The target is an Arm DNA-binding domain-containing protein from Phocaeicola sartorii, and the sequence used here may be just one domain of it. The binding site spans several strands and their neighboring loops, and is rich in arginine and lysine.

Target sequence: MATVNFYLDTRRAKANNKYPIKLRIQHESKLLLSTGFDSTIEAWDGSCYNKKEPNYKYKNAALRNIFVAVEN

The binder is an antibody Fv, numbered sequentially along each chain rather than by an antibody convention.

Starting design: VH: QVQLEQSGAEVKKPGSSVKVSCKASGPNATDYAVSWVRQAPGQGLEWMGRINIEDGVTNYAQKFQGRVTFTADKSTATSYMELRSLKSEDTAVYYCAREDLDENGLDITVWGLGTTVTVSS VL: DIVMTQSPLSLPVIPGEPASISCRSSQSLLDSYDESLLDWYLQKPGQSPQLLIILASIRASGVPDRFSGSGSGTDFTLTISRVEAEDVGVYYCLQTSSDGPSTFGGGTKLEIK

Predicted starting complex, target first:
Amino acid sequence: MATVNFYLDTRRAKANNKYPIKLRIQHESKLLLSTGFDSTIEAWDGSCYNKKEPNYKYKNAALRNIFVAVEN
Amino acid sequence: QVQLEQSGAEVKKPGSSVKVSCKASGPNATDYAVSWVRQAPGQGLEWMGRINIEDGVTNYAQKFQGRVTFTADKSTATSYMELRSLKSEDTAVYYCAREDLDENGLDITVWGLGTTVTVSS
Amino acid sequence: DIVMTQSPLSLPVIPGEPASISCRSSQSLLDSYDESLLDWYLQKPGQSPQLLIILASIRASGVPDRFSGSGSGTDFTLTISRVEAEDVGVYYCLQTSSDGPSTFGGGTKLEIK
């Protein structure tokens, strides 16, 4: 079974102190997949956006959909 | 996928300065920072610093602090590396490099072809 | 700046044999997810560098599975299970911290005996 976790990729700095949000996928081998979302460190709790992020509920729902699609 | 086009080779005298350009083209040309890396003949890779084209934020390696300046033009997605007070030891190939994603959303790194700077009296 | 030390400086190999290249950092490269912020690059003769491994162990897109990365924290190894002639070049480790300068290792030249 695949193990899937969100990962804030601080190696890949973007404007406004943002970093891309990736999925770490472990199946037979390990993979790092872009979600297309980004976050500051302050707005990210390690697994989802906190309320410092504008529209965080919508963004977390979108991230959840990506997570479920990859997990299956 | 972004493409990086660097300016042409330069021959400079000691004490002068050089400014190398790196133009990004393609989707998301300004999303990620551009890194500058040099390689003297027969030597290893040396990280000089990075600049984010979108907001102009820079980070310099300690060795180059005070002697190098990165600038950017957001409207053309171009970054510039200026190295001042040139010495013969600055003779090198100067690369720009940037992060990108392939068609499957996996990380890749894109490198320019390099710009040869020769410093000779 | 974080110092990256590679060994050996030169590694002559017979085709078909394994190879291992070491990289050590002066500070831990672990982030808060326990991932090590260490990438590996290959520069083939006359070419720009190319990405091989990210986060110590994840092969980059298109990289053959004979390349593998291991290690965590401060000690890292790149392994080639069966060296091919096309693997000739100089291998570099690179650390990229979120808030400081990146640093290359000094390089390891892989060459055919």

All structures and binding effects here are computed, not measured, and may be mistaken. Each candidate is compared with the working design, the best so far, which at first is the starting design.

The first candidate, light-chain Y33V in CDR-L1, is a poorer predicted binder. The original tyrosine packs against the target's Tyr7, Leu8, Arg24 and Gly46, and hydrogen-bonds to Trp44 and the backbones of Leu8 and Gly46. Valine keeps only the packing on Tyr7. Contacts appear elsewhere, but they apparently cannot make up for a side chain that is short and unable to hydrogen-bond.

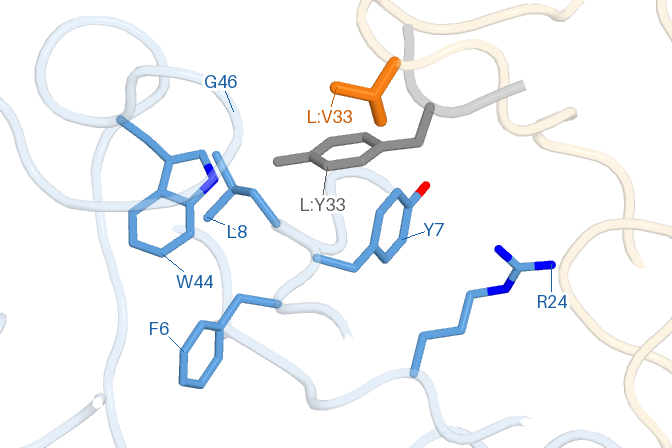
Light-chain Y33V near the target's Tyr7, Leu8, Arg24, Trp44 and Gly46, with the old side chain in gray, the new one in orange and target residues in blue. Here and below, any dashes link polar atoms that lie close in one sampled model; some don't hold up in repeat predictions, and the text doesn't count them.

Light-chain Y33Q leaves predicted binding about the same, and tyrosine stays. Glutamine gives up the target's Trp44 and Gly46, but still packs on Tyr7 and Leu8 and hydrogen-bonds to the Leu8 backbone, while its own backbone bonds to Arg24. Together with the valine result, this suggests that reach and a polar tip matter more here than an aromatic ring.

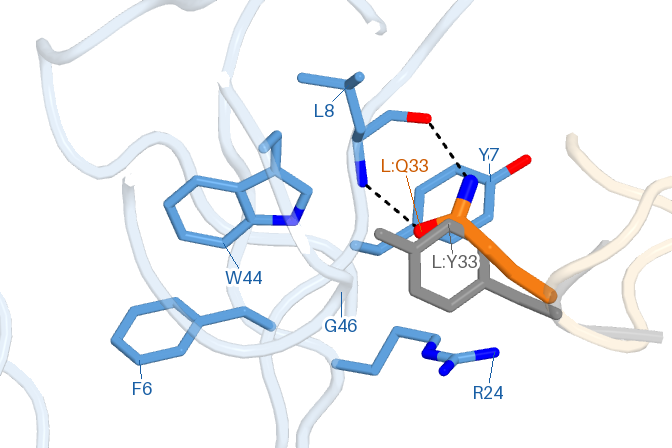
Light-chain Y33Q with the target's Tyr7, Leu8, Arg24, Trp44 and Gly46.

In CDR-H1, heavy-chain D31G makes little difference to predicted binding and is not kept. Aspartate only grazes the target's Lys14 and Ala15, as does glycine, so there seems to be little to lose by removing the side chain.

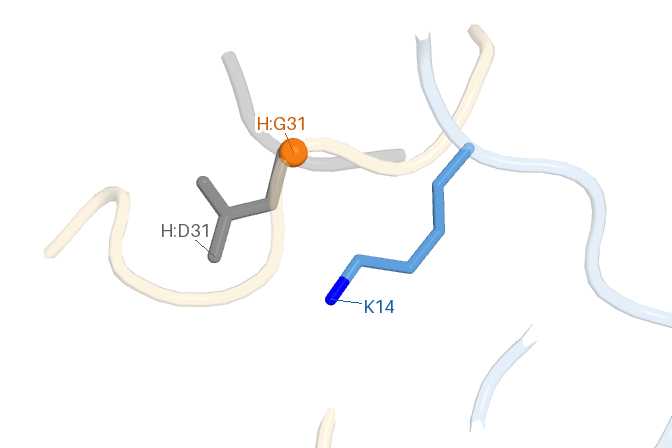
Heavy-chain D31G beside the target's Lys14.

Heavy-chain D31E is likewise a comparable predicted binder, so aspartate remains. The longer glutamate packs on the target's Lys14 and forms a salt bridge with it. A new charge pair need not bring a gain, perhaps because at the rim of an interface water competes well for both partners.

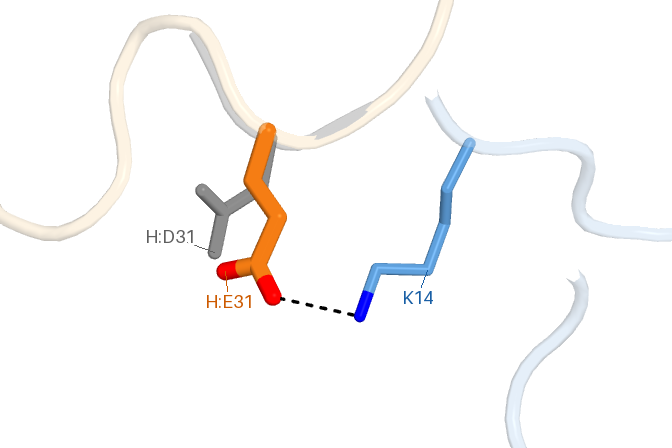
Heavy-chain D31E and the target's Lys14.

Light-chain D31I, in CDR-L1, gives a far poorer predicted binder. This aspartate packs against the target's Tyr7 and hydrogen-bonds to it. With isoleucine, the complex cannot be modelled with confidence, so there are no new contacts to interpret. Losing a charged hydrogen-bond acceptor is a plausible cause.

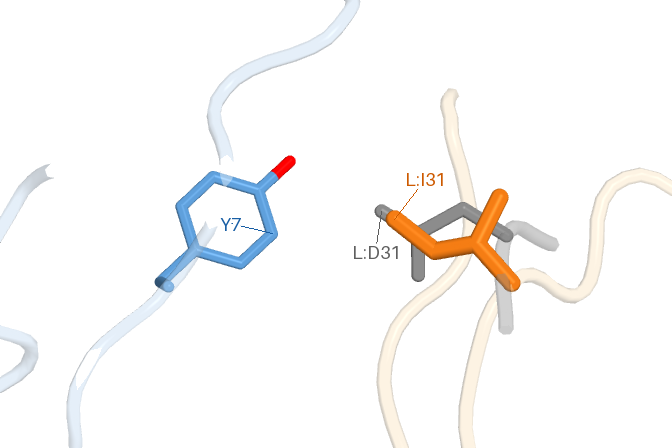
Light-chain D31I with the target's Tyr7.

Heavy-chain E99P, in CDR-H3, yields a better predicted binder and becomes the working design. Glutamate packs on the target's Arg12 and forms a salt bridge with it, whereas proline keeps only the packing. Heavy-chain Asp107 also loses its hold on Arg12. In exchange, heavy-chain Ala33 and Asn52 hydrogen-bond to the backbones of the target's Ala13 and Lys14, respectively, and light-chain Asp39 packs on Arg11. Proline restricts the backbone and may help seat the binder against this target loop.

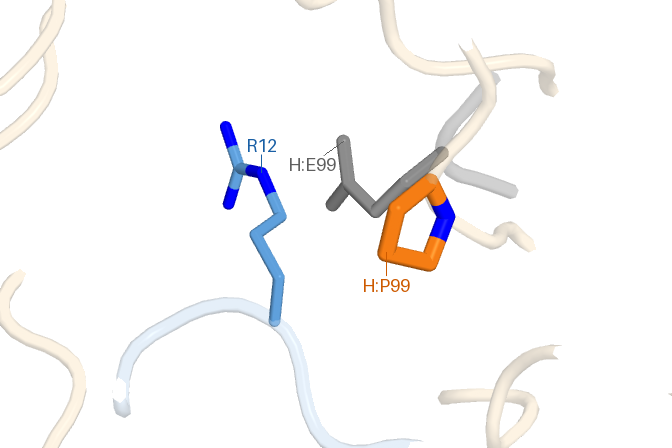
Heavy-chain E99P next to the target's Arg12.

With heavy-chain Y32R, in CDR-H1, the design is a poorer predicted binder. Tyrosine packs against the target's Arg12 and Lys14. Arginine retains only Lys14, placing like charges close together, and the backbone bond between heavy-chain Ala33 and the target's Ala13 disappears. Lost packing and repulsion probably both contribute.

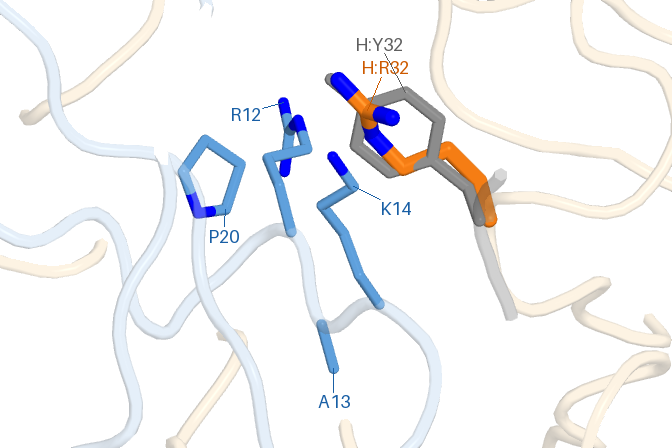
Heavy-chain Y32R among the target's Arg12, Ala13, Lys14 and Pro20.

Heavy-chain R50K, in CDR-H2, leaves predicted binding essentially unchanged and is set aside. Arginine has no consistent contact with the target, and lysine merely brushes the target's Ala13. A swap that preserves charge at such a marginal position appears to matter little.

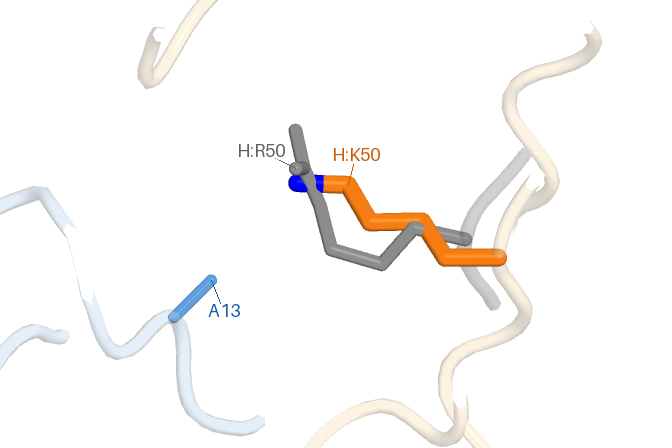
Heavy-chain R50K near the target's Ala13.

The candidate carrying heavy-chain Y32G is a poorer predicted binder. The tyrosine's packing on the target's Arg12 and Lys14 gives way to faint contact with Ala13 and Lys14, and heavy-chain Asn52 no longer packs on Ala15. Glycine adds no charge, so the ring itself seems valuable, probably as a flat surface for the long basic side chains to lie against.

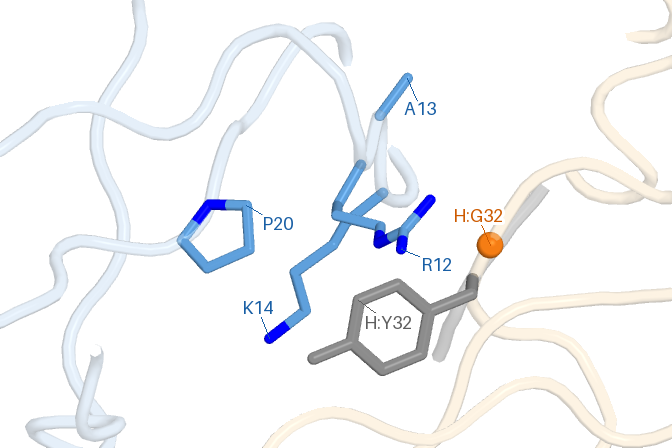
Heavy-chain Y32G with the target's Arg12, Ala13, Lys14 and Pro20.

Light-chain S98R, in CDR-L3, produces a better predicted binder and joins E99P in the working design. Before the substitution, serine packs on the target's Thr10 and Tyr19, and its backbone hydrogen-bonds to Tyr19. Arginine keeps Thr10, leaves Tyr19 and reaches Ile41 in a target helix.

Contacts around the target's Arg12 also rearrange. Light-chain Asp39 loses a salt bridge to it, but heavy-chain Asp107 regains one, and heavy-chain Thr109 and the backbone of Ile108 hydrogen-bond to it. The benefit may come from the longer reach, this rearrangement or both. Even a basic target can evidently accommodate arginine where it meets uncharged residues.

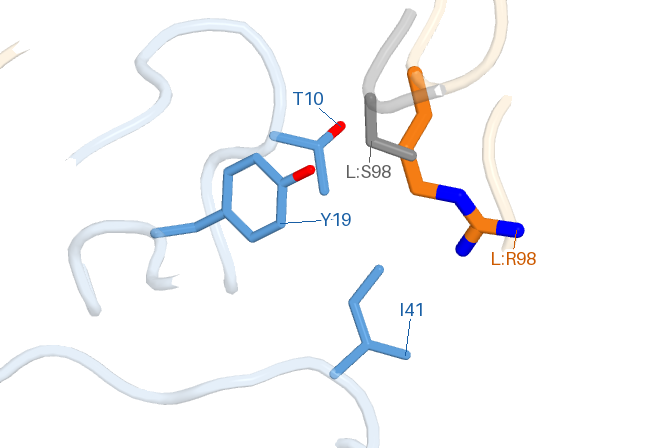
Light-chain S98R with the target's Thr10, Tyr19 and Ile41.

Heavy-chain P99L makes a poorer predicted binder. Leucine packs on the target's Arg12 just as proline does, but the hydrogen bonds from heavy-chain Ile108 and Thr109 to Arg12 vanish, although light-chain Asp39 recovers its salt bridge there. Since glutamate and leucine each trail proline, its advantage probably lies in loop shape rather than in simply being nonpolar.

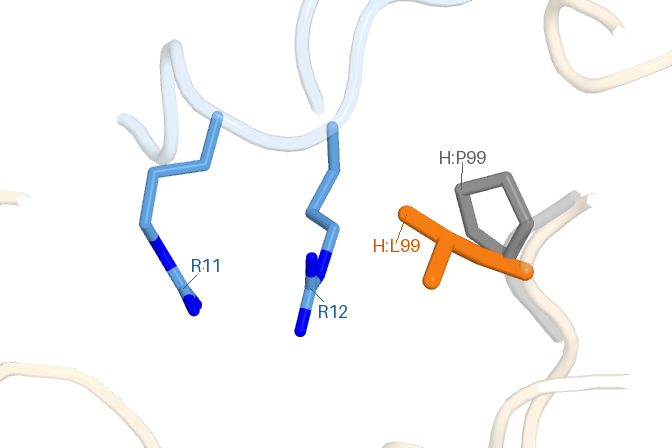
Heavy-chain P99L beside the target's Arg11 and Arg12.

A far poorer predicted binder results from light-chain E35K, in CDR-L1. Glutamate packs on the target's Tyr7 and Arg24 and forms salt bridges with Arg24 and Lys30. Lysine keeps the packing but loses the bridges and brings its positive charge close to Arg24. Turning attraction into repulsion is the likely cause, and hydrogen bonds to the target's Arg12 are lost as well.

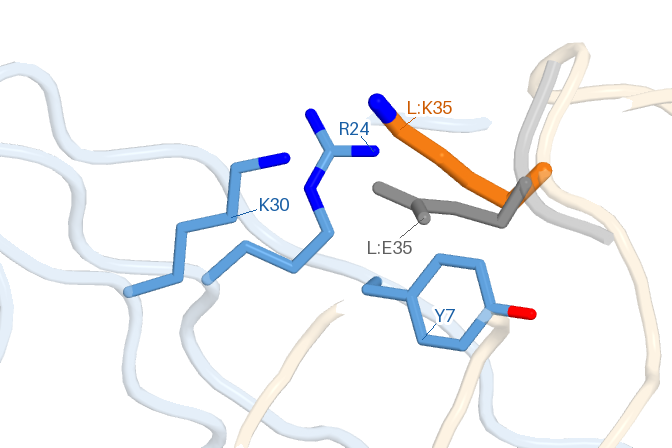
Light-chain E35K with the target's Tyr7, Arg24 and Lys30.

Light-chain D31N is a poorer predicted binder. Asparagine preserves the aspartate's hydrogen bond to the target's Tyr7 but not its packing, and heavy-chain Asp107, Ile108 and Thr109 lose their bonds to Arg12. Both asparagine and isoleucine remove the negative charge, and isoleucine, which cannot hydrogen-bond through its side chain, fares worse. Charge and hydrogen bonding therefore both seem to count.

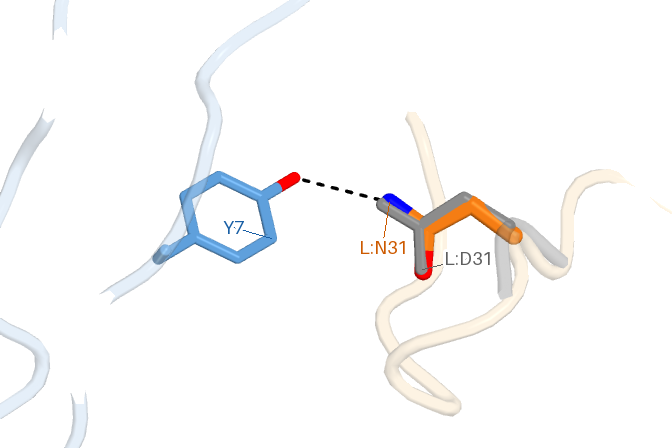
Light-chain D31N beside the target's Tyr7.

Light-chain E35D also gives a poorer predicted binder. Aspartate still packs on the target's Tyr7 and Arg24 and pairs with Arg24, but the salt bridge to Lys30 is gone. Light-chain Ser57 hydrogen-bonds to Lys30 instead, apparently without compensating. The setback is smaller than with lysine, suggesting that this position needs a negative charge first and glutamate's extra length second.

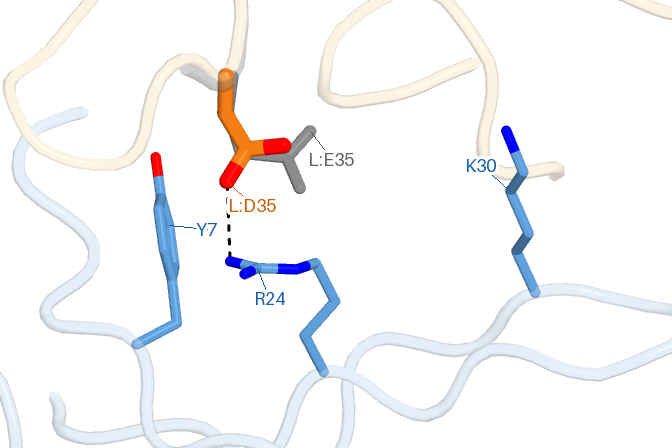
Light-chain E35D with the target's Tyr7, Arg24 and Lys30.

Heavy-chain G105P, in CDR-H3, leads to a poorer predicted binder. Glycine makes a backbone-to-backbone hydrogen bond with the target's Ser34. Proline retains it and adds further backbone bonding to Ser34, but heavy-chain Leu101 stops packing on that residue. The contacts do not clearly explain the decline, though proline may constrain a turn that needs glycine's freedom.

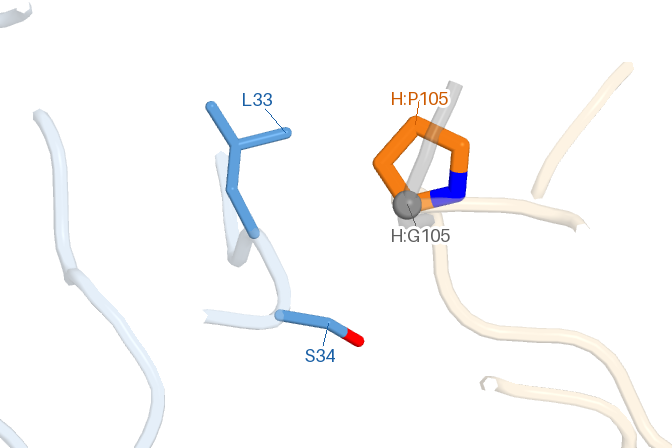
Heavy-chain G105P near the target's Leu33 and Ser34.

Heavy-chain Y32G, now made in the working design that includes light-chain S98R, is again a poorer predicted binder. Packing on the target's Arg12 and Lys14 is lost, leaving only a glancing contact with Ala13. Heavy-chain Ala33 and Thr109 also lose their hydrogen bonds to the target. The same result in both backgrounds strengthens the case for the tyrosine.

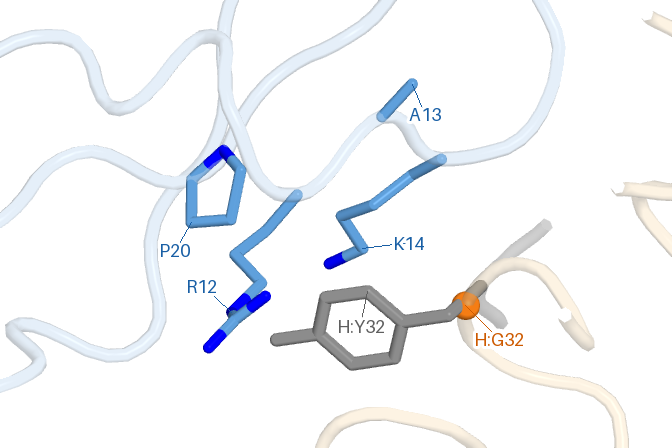
Heavy-chain Y32G, in the design carrying light-chain S98R, with the target's Arg12, Ala13, Lys14 and Pro20.

The best design overall is E99P/S98R, with the proline in the heavy chain and the arginine in the light chain. It is a better predicted binder than the starting design, and its interface is modelled with confidence.

Final design: VH: QVQLEQSGAEVKKPGSSVKVSCKASGPNATDYAVSWVRQAPGQGLEWMGRINIEDGVTNYAQKFQGRVTFTADKSTATSYMELRSLKSEDTAVYYCARPDLDENGLDITVWGLGTTVTVSS VL: DIVMTQSPLSLPVIPGEPASISCRSSQSLLDSYDESLLDWYLQKPGQSPQLLIILASIRASGVPDRFSGSGSGTDFTLTISRVEAEDVGVYYCLQTSRDGPSTFGGGTKLEIK

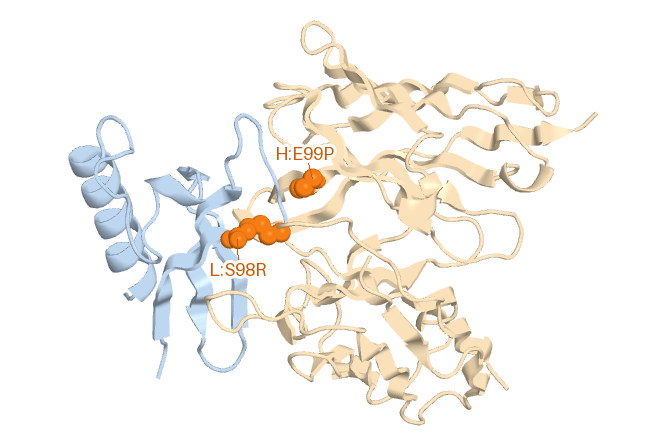
The whole final complex, with the target in pale blue, the binder in pale orange and the side chains that differ from the start as orange spheres.

For this target, the predictions favor well-placed acidic residues supported by packing and backbone hydrogen bonds. In the light chain, they favor aspartate at 31 against the target's Tyr7, and glutamate at 35 to span Arg24 and Lys30. Position 33 suits a long hydrogen-bonding side chain, tyrosine or glutamine, that reaches the target's Leu8, while 98 suits arginine extending to Ile41.

In the heavy chain, they favor tyrosine at 32 against the target's Arg12 and Lys14, proline at 99 beside Arg12, and glycine at 105 next to Ser34. Heavy-chain Asp107 and light-chain Asp39 both pair with the target's Arg11, though neither was varied. Heavy-chain positions 31 and 50 tolerate the substitutions tried without a predicted gain.

The predictions argue against putting positive charge next to the target's Lys14 or Arg24, neutralizing or shortening the CDR-L1 acids at 31 and 35, and replacing the contacting tyrosines with small residues. They also favor judging a substitution by the whole interface, since a design can gain a salt bridge to no effect, or lose one and improve.